Engineer: Let's set out the starting point. The target is an iron ABC transporter substrate-binding protein from Calothrix, possibly just one domain of it, and the binder is an antibody Fv, heavy and light variable domains.
Target sequence: MGNINFVKENKEVIAANGGNLRLLAMQNGIDIYKVWGKMMNCGGYGQCGTCIVEVTEGIENLSPRTDAENKILKKKPDNYRLACQTLVHGAVSVITKP
Starting heavy and light chains: VH: EVQLVESGGGLVQPGGSLRLSCAASGFTSDKDMDSWVRQAPGKGLEWVASILLYDGDTDYADSVKGRFTISADTSKNTAYLQMNSLRAEDTAVYYCARVEEGVKGLSLWGQGTLVTVSS VL: DIQMTQSPSSLSASVGDRVTITCRASQDIYSKLAWYQQKPGKAPKLLIYSASTLHSGVPSRFSGSGSGTDFTLTISSLQPEDFATYYCQQTFGDTVTFGQGTKVEIK

Here is the predicted structure of the unmutated complex.
Amino acid sequence: MGNINFVKENKEVIAANGGNLRLLAMQNGIDIYKVWGKMMNCGGYGQCGTCIVEVTEGIENLSPRTDAENKILKKKPDNYRLACQTLVHGAVSVITKP
Amino acid sequence: EVQLVESGGGLVQPGGSLRLSCAASGFTSDKDMDSWVRQAPGKGLEWVASILLYDGDTDYADSVKGRFTISADTSKNTAYLQMNSLRAEDTAVYYCARVEEGVKGLSLWGQGTLVTVSS
Amino acid sequence: DIQMTQSPSSLSASVGDRVTITCRASQDIYSKLAWYQQKPGKAPKLLIYSASTLHSGVPSRFSGSGSGTDFTLTISSLQPEDFATYYCQQTFGDTVTFGQGTKVEIK
Repeated sequence: MGNINFVKENKEVIAANGGNLRLLAMQNGIDIYKVWGKMMNCGGYGQCGTCIVEVTEGIENLSPRTDAENKILKKKPDNYRLACQTLVHGAVSVITKP
Repeated sequence: EVQLVESGGGLVQPGGSLRLSCAASGFTSDKDMDSWVRQAPGKGLEWVASILLYDGDTDYADSVKGRFTISADTSKNTAYLQMNSLRAEDTAVYYCARVEEGVKGLSLWGQGTLVTVSS
Repeated sequence: DIQMTQSPSSLSASVGDRVTITCRASQDIYSKLAWYQQKPGKAPKLLIYSASTLHSGVPSRFSGSGSGTDFTLTISSLQPEDFATYYCQQTFGDTVTFGQGTKVEIK
């Protein structure tokens, strides 16, 4: 069990081990989508670039990048993740809408 | 049927301000997204800003961030674009356009209003 | 940002011709692509979204295909009202980008 620190929102969310970052954000009122993405997102299937977050601390506490993430985030730094593809196993800090 | 009508375009000096309006007629869903898209003379389409009607969330193109503000008054079925610190490169026809819920594109467009920024 | 490159920039065609226009994305965008038609002095009109879904009211001579990075708009038999500029737009990312346009002119 670990805390997810949503840096922009100044909010901490308690996550059970293996919690999905997209779902946890949505369930806790954290807005992970920009306006366009709210209309165009893929529903969390890893087939769009609308749920991108930046991990500032605790990247070692996250599930490995998926093949979908490696493909979609190929031109992004290694600390960028797709929230829908990211499982949380410990304390982490993230920036939404980087 | 929903129609979008822009107004407020005109000639303005560099550094000046202008406010565009986009009035919607007919039924409007608060789940729709309104956008401004501009087209410089003889050029292609450039997205400017969007607002999601049900929560008022906004986003902007980098070229206008800090200078332009999109807003909406849902009681009047009208979206606005406040343009400040105008530059010559802002000269364009400004279209309001809408993403209707369930359509993955800009499904409604107004006829456009011309903004000319010139000394 | 995801760059969208259209080809050709312009073409000349006769009524009845089969016309194809291509759009290439700078990265895989799956099928997250829309096509628009714009006639001179008029606003754009949505033709196709999700690469191949025909928007309501658009004639069946228009079709879209492709996925990944390469997409095609096809007009099976060009009509007089189809002389226009066509734009693609990616709907994949959280920013909005259009192709530069393809002008279809009468020969």
What site are we looking at, and how far can the answers be trusted?

Analyst: Every structure and binding outcome here comes from a prediction model; none was measured. Residue numbers simply count along each chain shown. The target site centres on a helix, Val35 to Met40, where greasy Val35, Trp36, Met39 and Met40 sit among lysines. Around it lie Asp31, Lys34, the Gln47-Cys48-Gly49 loop, Lys71, Ile72 and Lys97. In the starting model, heavy Met33, Leu52 and Val99 cover the greasy helix residues, while heavy Asp55 and Asp57 form salt bridges with Lys38. Light Tyr30 and Phe92 rest against Gln47 and Ile72, and light Asp28 pairs with Lys71.

Engineer: The first round is light G93N/V96P, both in CDR-L3. Is complex formation predicted to be favoured or disfavoured?

Analyst: Favoured, by a plain margin, so both mutations are carried forward. Light Gly93 only grazes Trp36, Gly49 and Thr50; Asn93 settles against Gly49. Light Pro96 keeps Val96's contact with Trp36. Nearby, light Asp94 gains a hydrogen bond to the backbone of Gly37, while light Thr91 loses Met40. Asn's extra size over Gly may help, but the two mutations aren't separated.

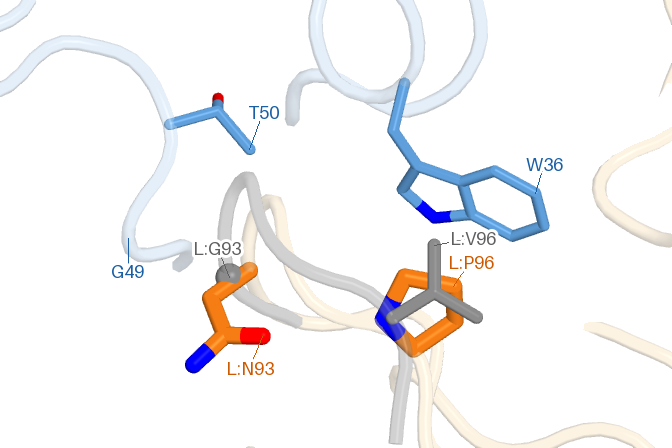
Light G93N and V96P, with the old side chains in gray, the new ones in orange and target Trp36, Gly49 and Thr50 in blue. Only one of the repeated predictions is pictured each time, with dashes for its possible hydrogen bonds; the text counts only contacts that most of the models share.

Engineer: Next, heavy L52V/E100Q, in CDR-H2 and CDR-H3. Is binding tightened or loosened?

Analyst: Seemingly neither; the prediction is about level, and the best design so far stands. Heavy Leu52 lies on Lys38 and Met39. Val52 keeps Lys38 and exchanges Met39 for Val35, so one greasy contact replaces another, which may be why little changes. Heavy Glu100 has only a faint contact with Met39, and Gln100 has no steady one.

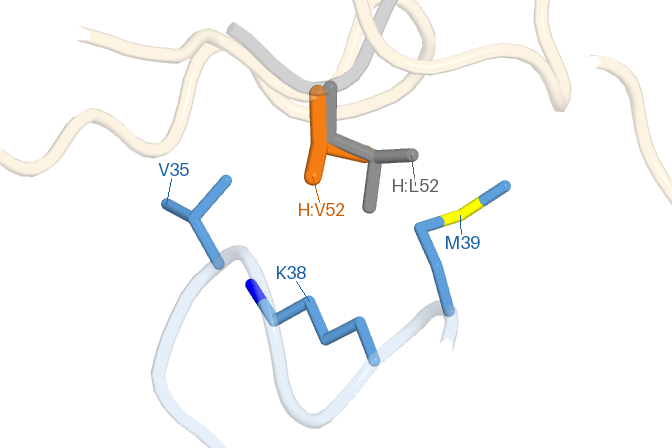
Heavy L52V beside target Val35, Lys38 and Met39.

Engineer: Heavy D55N/light F92L now. What is the change in predicted affinity?

Analyst: Predicted affinity falls a long way, and neither mutation is kept. In CDR-H2, heavy Asp55 has a salt bridge with Lys38, despite the like charge of nearby Asp31. Asn55 is neutral, so that salt bridge goes and only a light touch on Lys38 remains. In CDR-L3, light Phe92 covers Gln47, Cys48, Gly49 and Ile72; Leu92 keeps only Cys48, plus the backbone-to-backbone hydrogen bond with Gly49. Both changes cost contacts, and the round can't divide the blame.

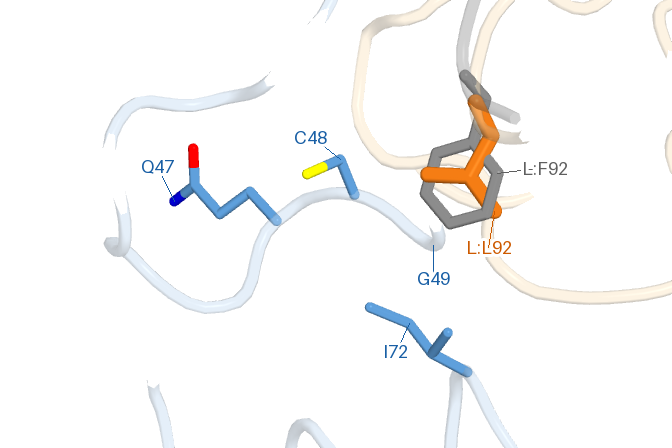
Light F92L beside target Gln47, Cys48, Gly49 and Ile72.

Engineer: Then heavy D57P/light K32R. How does that variant bind compared with the best design so far?

Analyst: It is predicted to bind more weakly, so it is set aside. Heavy Asp57, in CDR-H2, packs against Val35 and forms a salt bridge with Lys38. Pro57 carries no charge and only skims both residues, and heavy Asp55 loses its own salt bridge with Lys38 as well. In CDR-L1, light Arg32 actually gains contacts, packing on Cys42 and hydrogen-bonding to the backbone of Gln47. The lost charge pairing on the heavy side is the likelier cause, though that is an inference from a paired change.

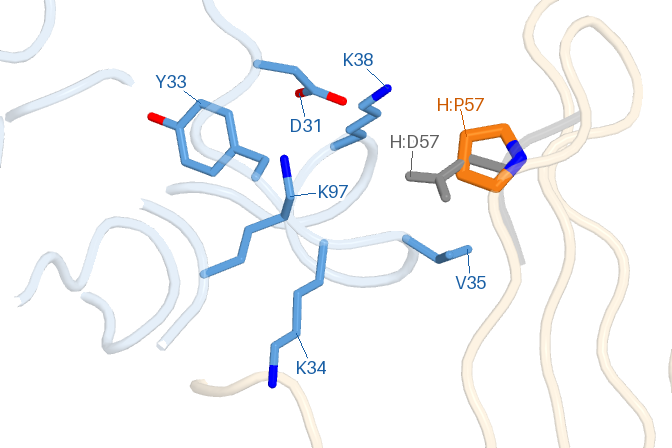
Heavy D57P beside target Asp31, Tyr33, Lys34, Val35, Lys38 and Lys97.

Engineer: Light Q89W/D94E, two positions in CDR-L3. What happens to affinity for the target?

Analyst: Predicted affinity holds steady, and the best design so far is unchanged. Light Gln89 and its replacement Trp89 both lie against Trp36. Light Asp94 packs on Lys34 and hydrogen-bonds to the backbone of Gly37; the longer Glu94 reaches further, touching Lys34, Trp36 and Thr50 and hydrogen-bonding to the backbone of Lys34, Trp36 and Gly37. Against that, heavy Leu106 loses Trp36. The negative charge near Lys34 is preserved, but the added contacts bring no predicted gain.

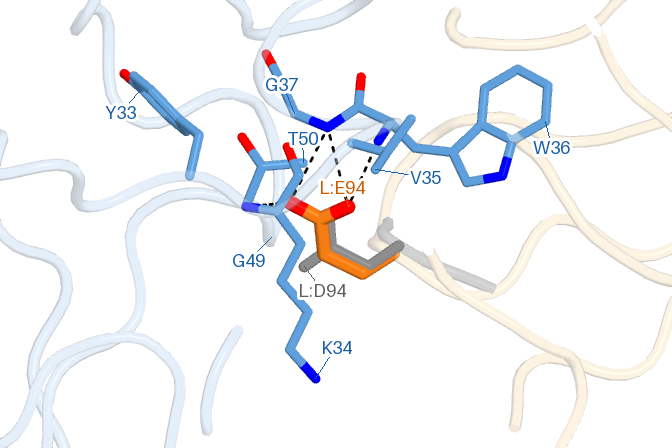
Light D94E beside target Tyr33, Lys34, Val35, Trp36, Gly37, Gly49 and Thr50.

Engineer: Heavy V99F/light P96W puts two larger aromatics in the CDR3 loops. How is the favourability of binding affected?

Analyst: It goes down sharply in the prediction, and both are dropped. Heavy Val99 sits on Met39 and Met40, and light Pro96 on Trp36. For Phe99 and Trp96 the model gives no placement reliable enough to read contacts from. Both replacements are much bulkier, so crowding is a reasonable guess, but the contacts can't confirm it.

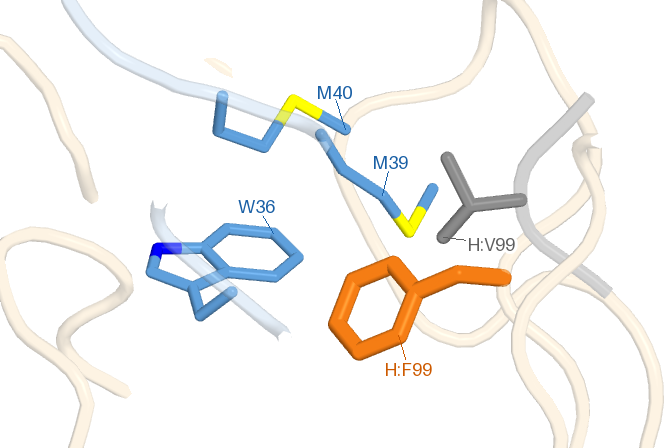
Heavy V99F beside target Trp36, Met39 and Met40.

Engineer: Heavy L52G/light Y30L. Is complex formation favoured or disfavoured?

Analyst: Disfavoured, according to the prediction, so neither goes forward. Heavy Leu52's packing on Lys38 and Met39 shrinks to a graze of Val35, as expected when Gly leaves no side chain. In CDR-L1, light Tyr30 rests on Gln47 and Ile72; Leu30 keeps Gln47 but takes Lys71 in place of Ile72. Light Phe92 also loses Gln47, and light Asn93 loses Gly49. The shares of the two mutations stay unresolved.

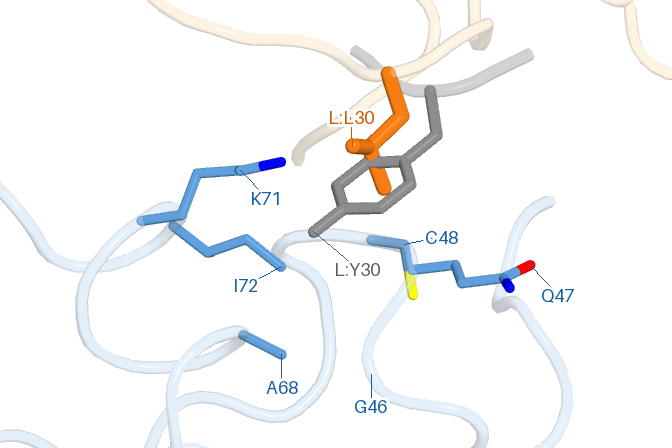
Light Y30L beside target Gly46, Gln47, Cys48, Ala68, Lys71 and Ile72.

Engineer: Heavy L52Y/D57Y places two tyrosines in CDR-H2. Tighter or looser?

Analyst: Neither, by the look of the prediction, and the best design so far stays put. Tyr52 holds the same Lys38 and Met39 contacts as Leu52. Tyr57 gives up Asp57's salt bridge with Lys38 but packs on Val35, Lys38 and Lys97. The broad aromatic side chain may be making up for the lost charge.

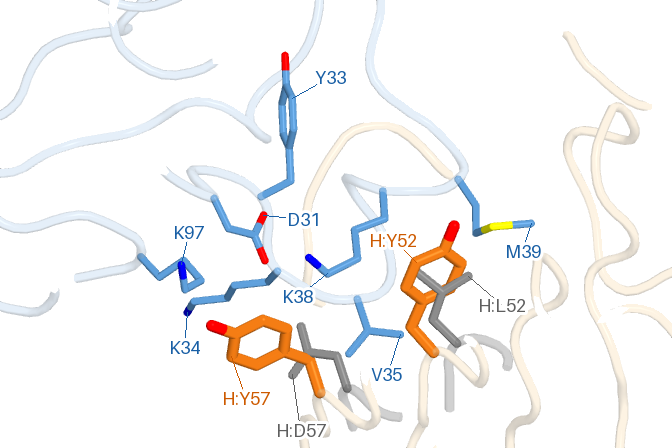
Heavy L52Y and D57Y beside target Asp31, Tyr33, Lys34, Val35, Lys38, Met39 and Lys97.

Engineer: Heavy L52V returns, this time with light T91L in CDR-L3. How does predicted affinity change?

Analyst: Predicted affinity rises plainly, and both mutations join the best design so far. Heavy Val52 now packs on Val35 instead of Lys38 and Met39. Light Thr91 only brushes Trp36 and Met40, whereas Leu91 packs firmly on both. Heavy Trp47 and Ser50 also pick up Trp36 and Val35, though light Asp94 loses its hydrogen bond to Gly37. Leu is greasier than Thr, which suits Trp36 and Met40. Since L52V was about level in its earlier pairing, T91L is the likelier contributor, but it hasn't been isolated.

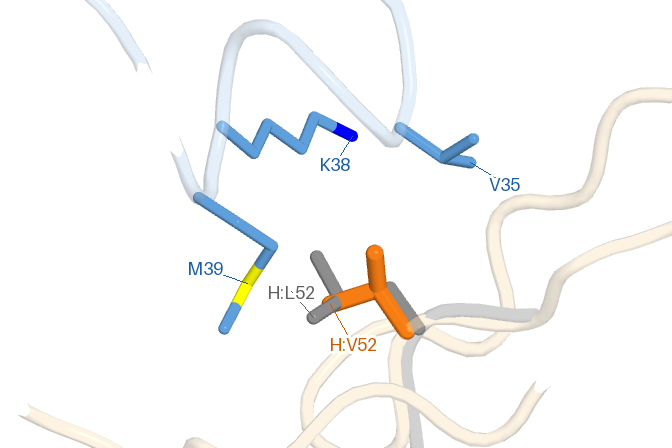
Heavy L52V beside target Val35, Lys38 and Met39.

Engineer: Now heavy D57G/K104Y, in CDR-H2 and CDR-H3. How does it bind against the new reference?

Analyst: More weakly, the model predicts, so it isn't adopted. Heavy Asp57 now has salt bridges with both Lys38 and Lys97 and packs on Val35; Gly57 merely grazes Val35 and Lys38. Heavy Lys104 packs on Met40 and hydrogen-bonds to the backbone of Met39, while Tyr104 keeps only the packing. Losing the charge at 57 probably matters, but the loss at 104 is mixed in with it.

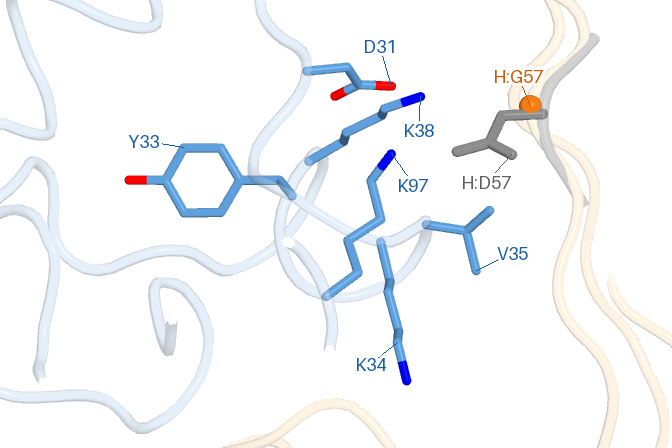
Heavy D57G beside target Asp31, Tyr33, Lys34, Val35, Lys38 and Lys97.

Engineer: Heavy S35G/T58V, in CDR-H1 and CDR-H2. What happens to affinity?

Analyst: It falls steeply in the prediction, and both are rejected. The contacts don't explain why. Heavy Ser35 has only a slight touch on Trp36, which Gly35 loses, and Val58 has the same faint contact with Val35 as Thr58. Light Asp94 even regains its hydrogen bond to the backbone of Gly37.

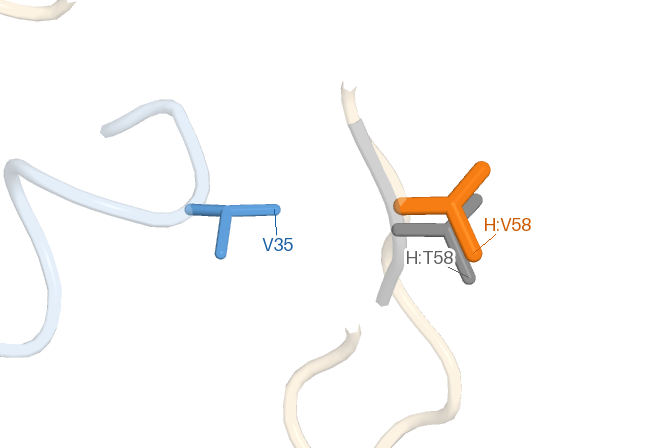
Heavy T58V beside target Val35.

Engineer: Heavy D59W/light D94L swaps two acids for greasy residues, in CDR-H2 and CDR-L3. Does favourability go up or down?

Analyst: Down, and by a large predicted margin, so the acids stay. Heavy Asp59 packs on Val35 and light Asp94 on Lys34. Neither Trp59 nor Leu94 is placed with enough confidence to describe its contacts. Removing negative charge beside Lys34 is a plausible drawback, but no more than that.

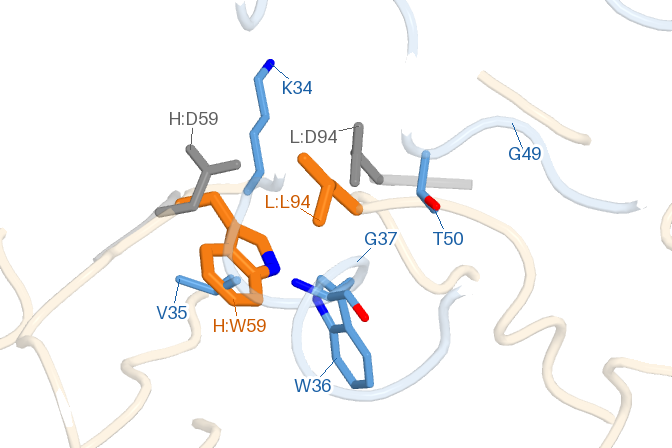
Light D94L and heavy D59W, laid onto the earlier design's pose, beside target Lys34, Val35, Trp36, Gly37, Gly49 and Thr50.

Engineer: Heavy D57W/light Y30Q revisits two positions. Is complex formation favoured?

Analyst: No, it is predicted to be strongly disfavoured, and neither mutation is retained. Heavy Asp57 holds Val35, Lys38 and Lys97; light Tyr30 packs on Gln47, Lys71 and Ile72. Again, the new side chains can't be located reliably, so their contacts are unknown. Trp57 does remove the charge that faces two lysines, which may contribute.

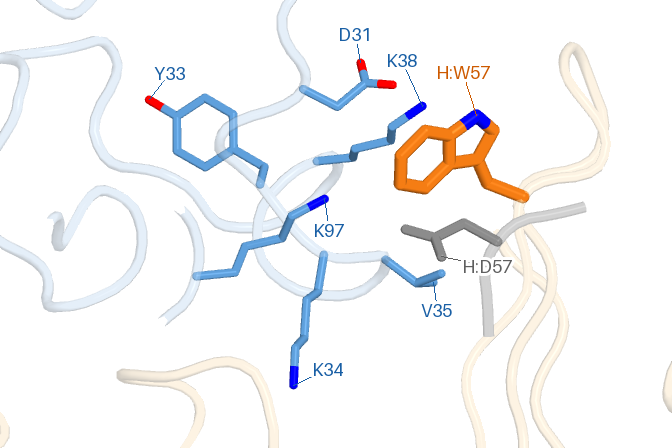
Heavy D57W beside target Asp31, Tyr33, Lys34, Val35, Lys38 and Lys97.

Engineer: Heavy L106V/light K32N, in CDR-H3 and CDR-L1. Tightened or loosened?

Analyst: Tightened, by the look of the prediction, and plainly so; both are carried forward. Heavy Leu106 packs on Trp36, while the smaller Val106 scarcely reaches it. Light Lys32 has only weak contacts with Cys42, Gln47 and Cys48, but Asn32 hydrogen-bonds to the backbone of Gln47. Heavy Lys104 moves its hydrogen bond from the backbone of Met39 to that of Asn41, and light Asn93 loses Gly49. The new polar contact at 32 may help, though the contacts are mixed and the pair isn't separated.

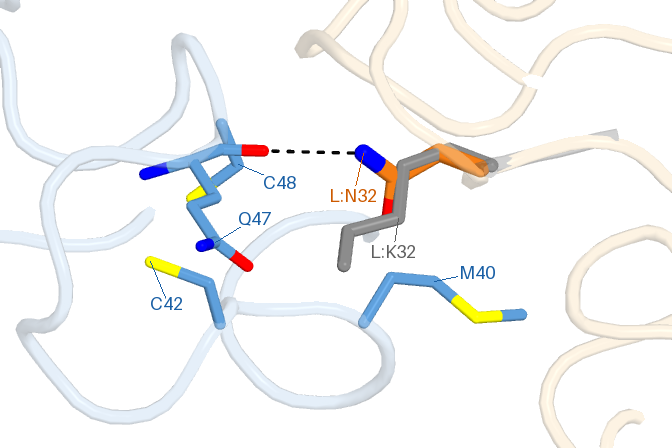
Light K32N beside target Met40, Cys42, Gln47 and Cys48.

Engineer: And heavy D55W/K104Y, in CDR-H2 and CDR-H3? What is the change in predicted affinity?

Analyst: A large predicted fall, so the best design so far stays as it is. Trp55 packs on Lys38 but can't replace Asp55's salt bridge, being uncharged. Tyr104 stays on Met40 but loses Lys104's hydrogen bond to the backbone of Asn41. Heavy Val52 and Asp57 also come away from Val35. The damage can't be assigned to one mutation.

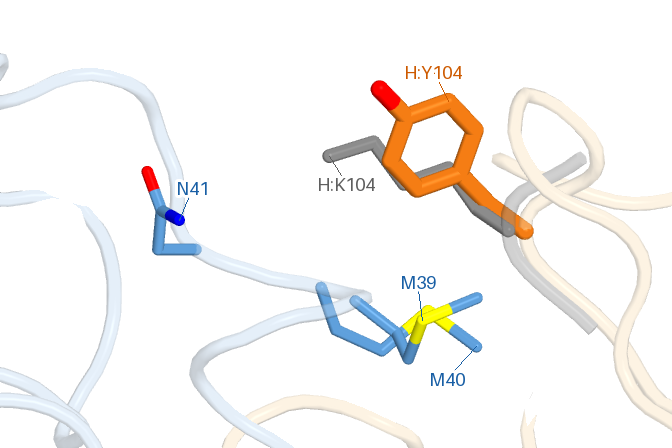
Heavy K104Y beside target Met39, Met40 and Asn41.

Engineer: Which design comes out on top, and what does it contain?

Analyst: The one reached with heavy L106V/light K32N. It carries heavy L52V and L106V with light K32N, T91L, G93N and V96P, and is predicted to bind far better than the start.
Final heavy and light chains: VH: EVQLVESGGGLVQPGGSLRLSCAASGFTSDKDMDSWVRQAPGKGLEWVASIVLYDGDTDYADSVKGRFTISADTSKNTAYLQMNSLRAEDTAVYYCARVEEGVKGVSLWGQGTLVTVSS VL: DIQMTQSPSSLSASVGDRVTITCRASQDIYSNLAWYQQKPGKAPKLLIYSASTLHSGVPSRFSGSGSGTDFTLTISSLQPEDFATYYCQQLFNDTPTFGQGTKVEIK

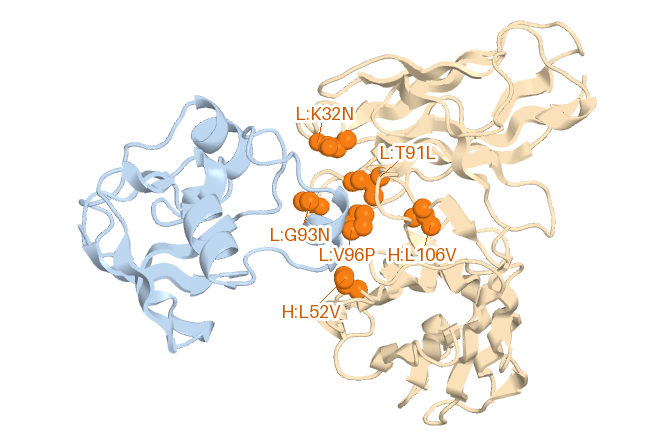
The whole final complex, with the target in pale blue, the binder in pale orange and the side chains that differ from the start as orange spheres.

Engineer: So what does this target want from a binder?

Analyst: The predictions favor negative charge facing the lysines. Keep heavy Asp55 for Lys38, and Asp57 for Lys38 and Lys97. Tyr57 held level alongside L52Y, but Pro, Gly and Trp at 57 all came in losing pairs. At light 94, near Lys34, Asp or Glu looks safe and Leu looks risky.

Over Val35, Trp36, Met39 and Met40, they favor greasy side chains of fitting size: heavy Met33 and Val99, heavy Val52, and light Leu91 and Pro96. Avoid Gly at heavy 52, and be wary of Phe at heavy 99 or Trp at light 96. Near Gln47 and Ile72, keep light Tyr30 and Phe92; their replacements all fell in pairs. Light Asn32 adds a polar contact with Gln47, and heavy Lys104 looks better than Tyr.

Heavy Ser35 and Thr58 deserve caution too, although their contacts don't say why. Because every round changed two residues, these are leanings about positions, not proof for any single mutation.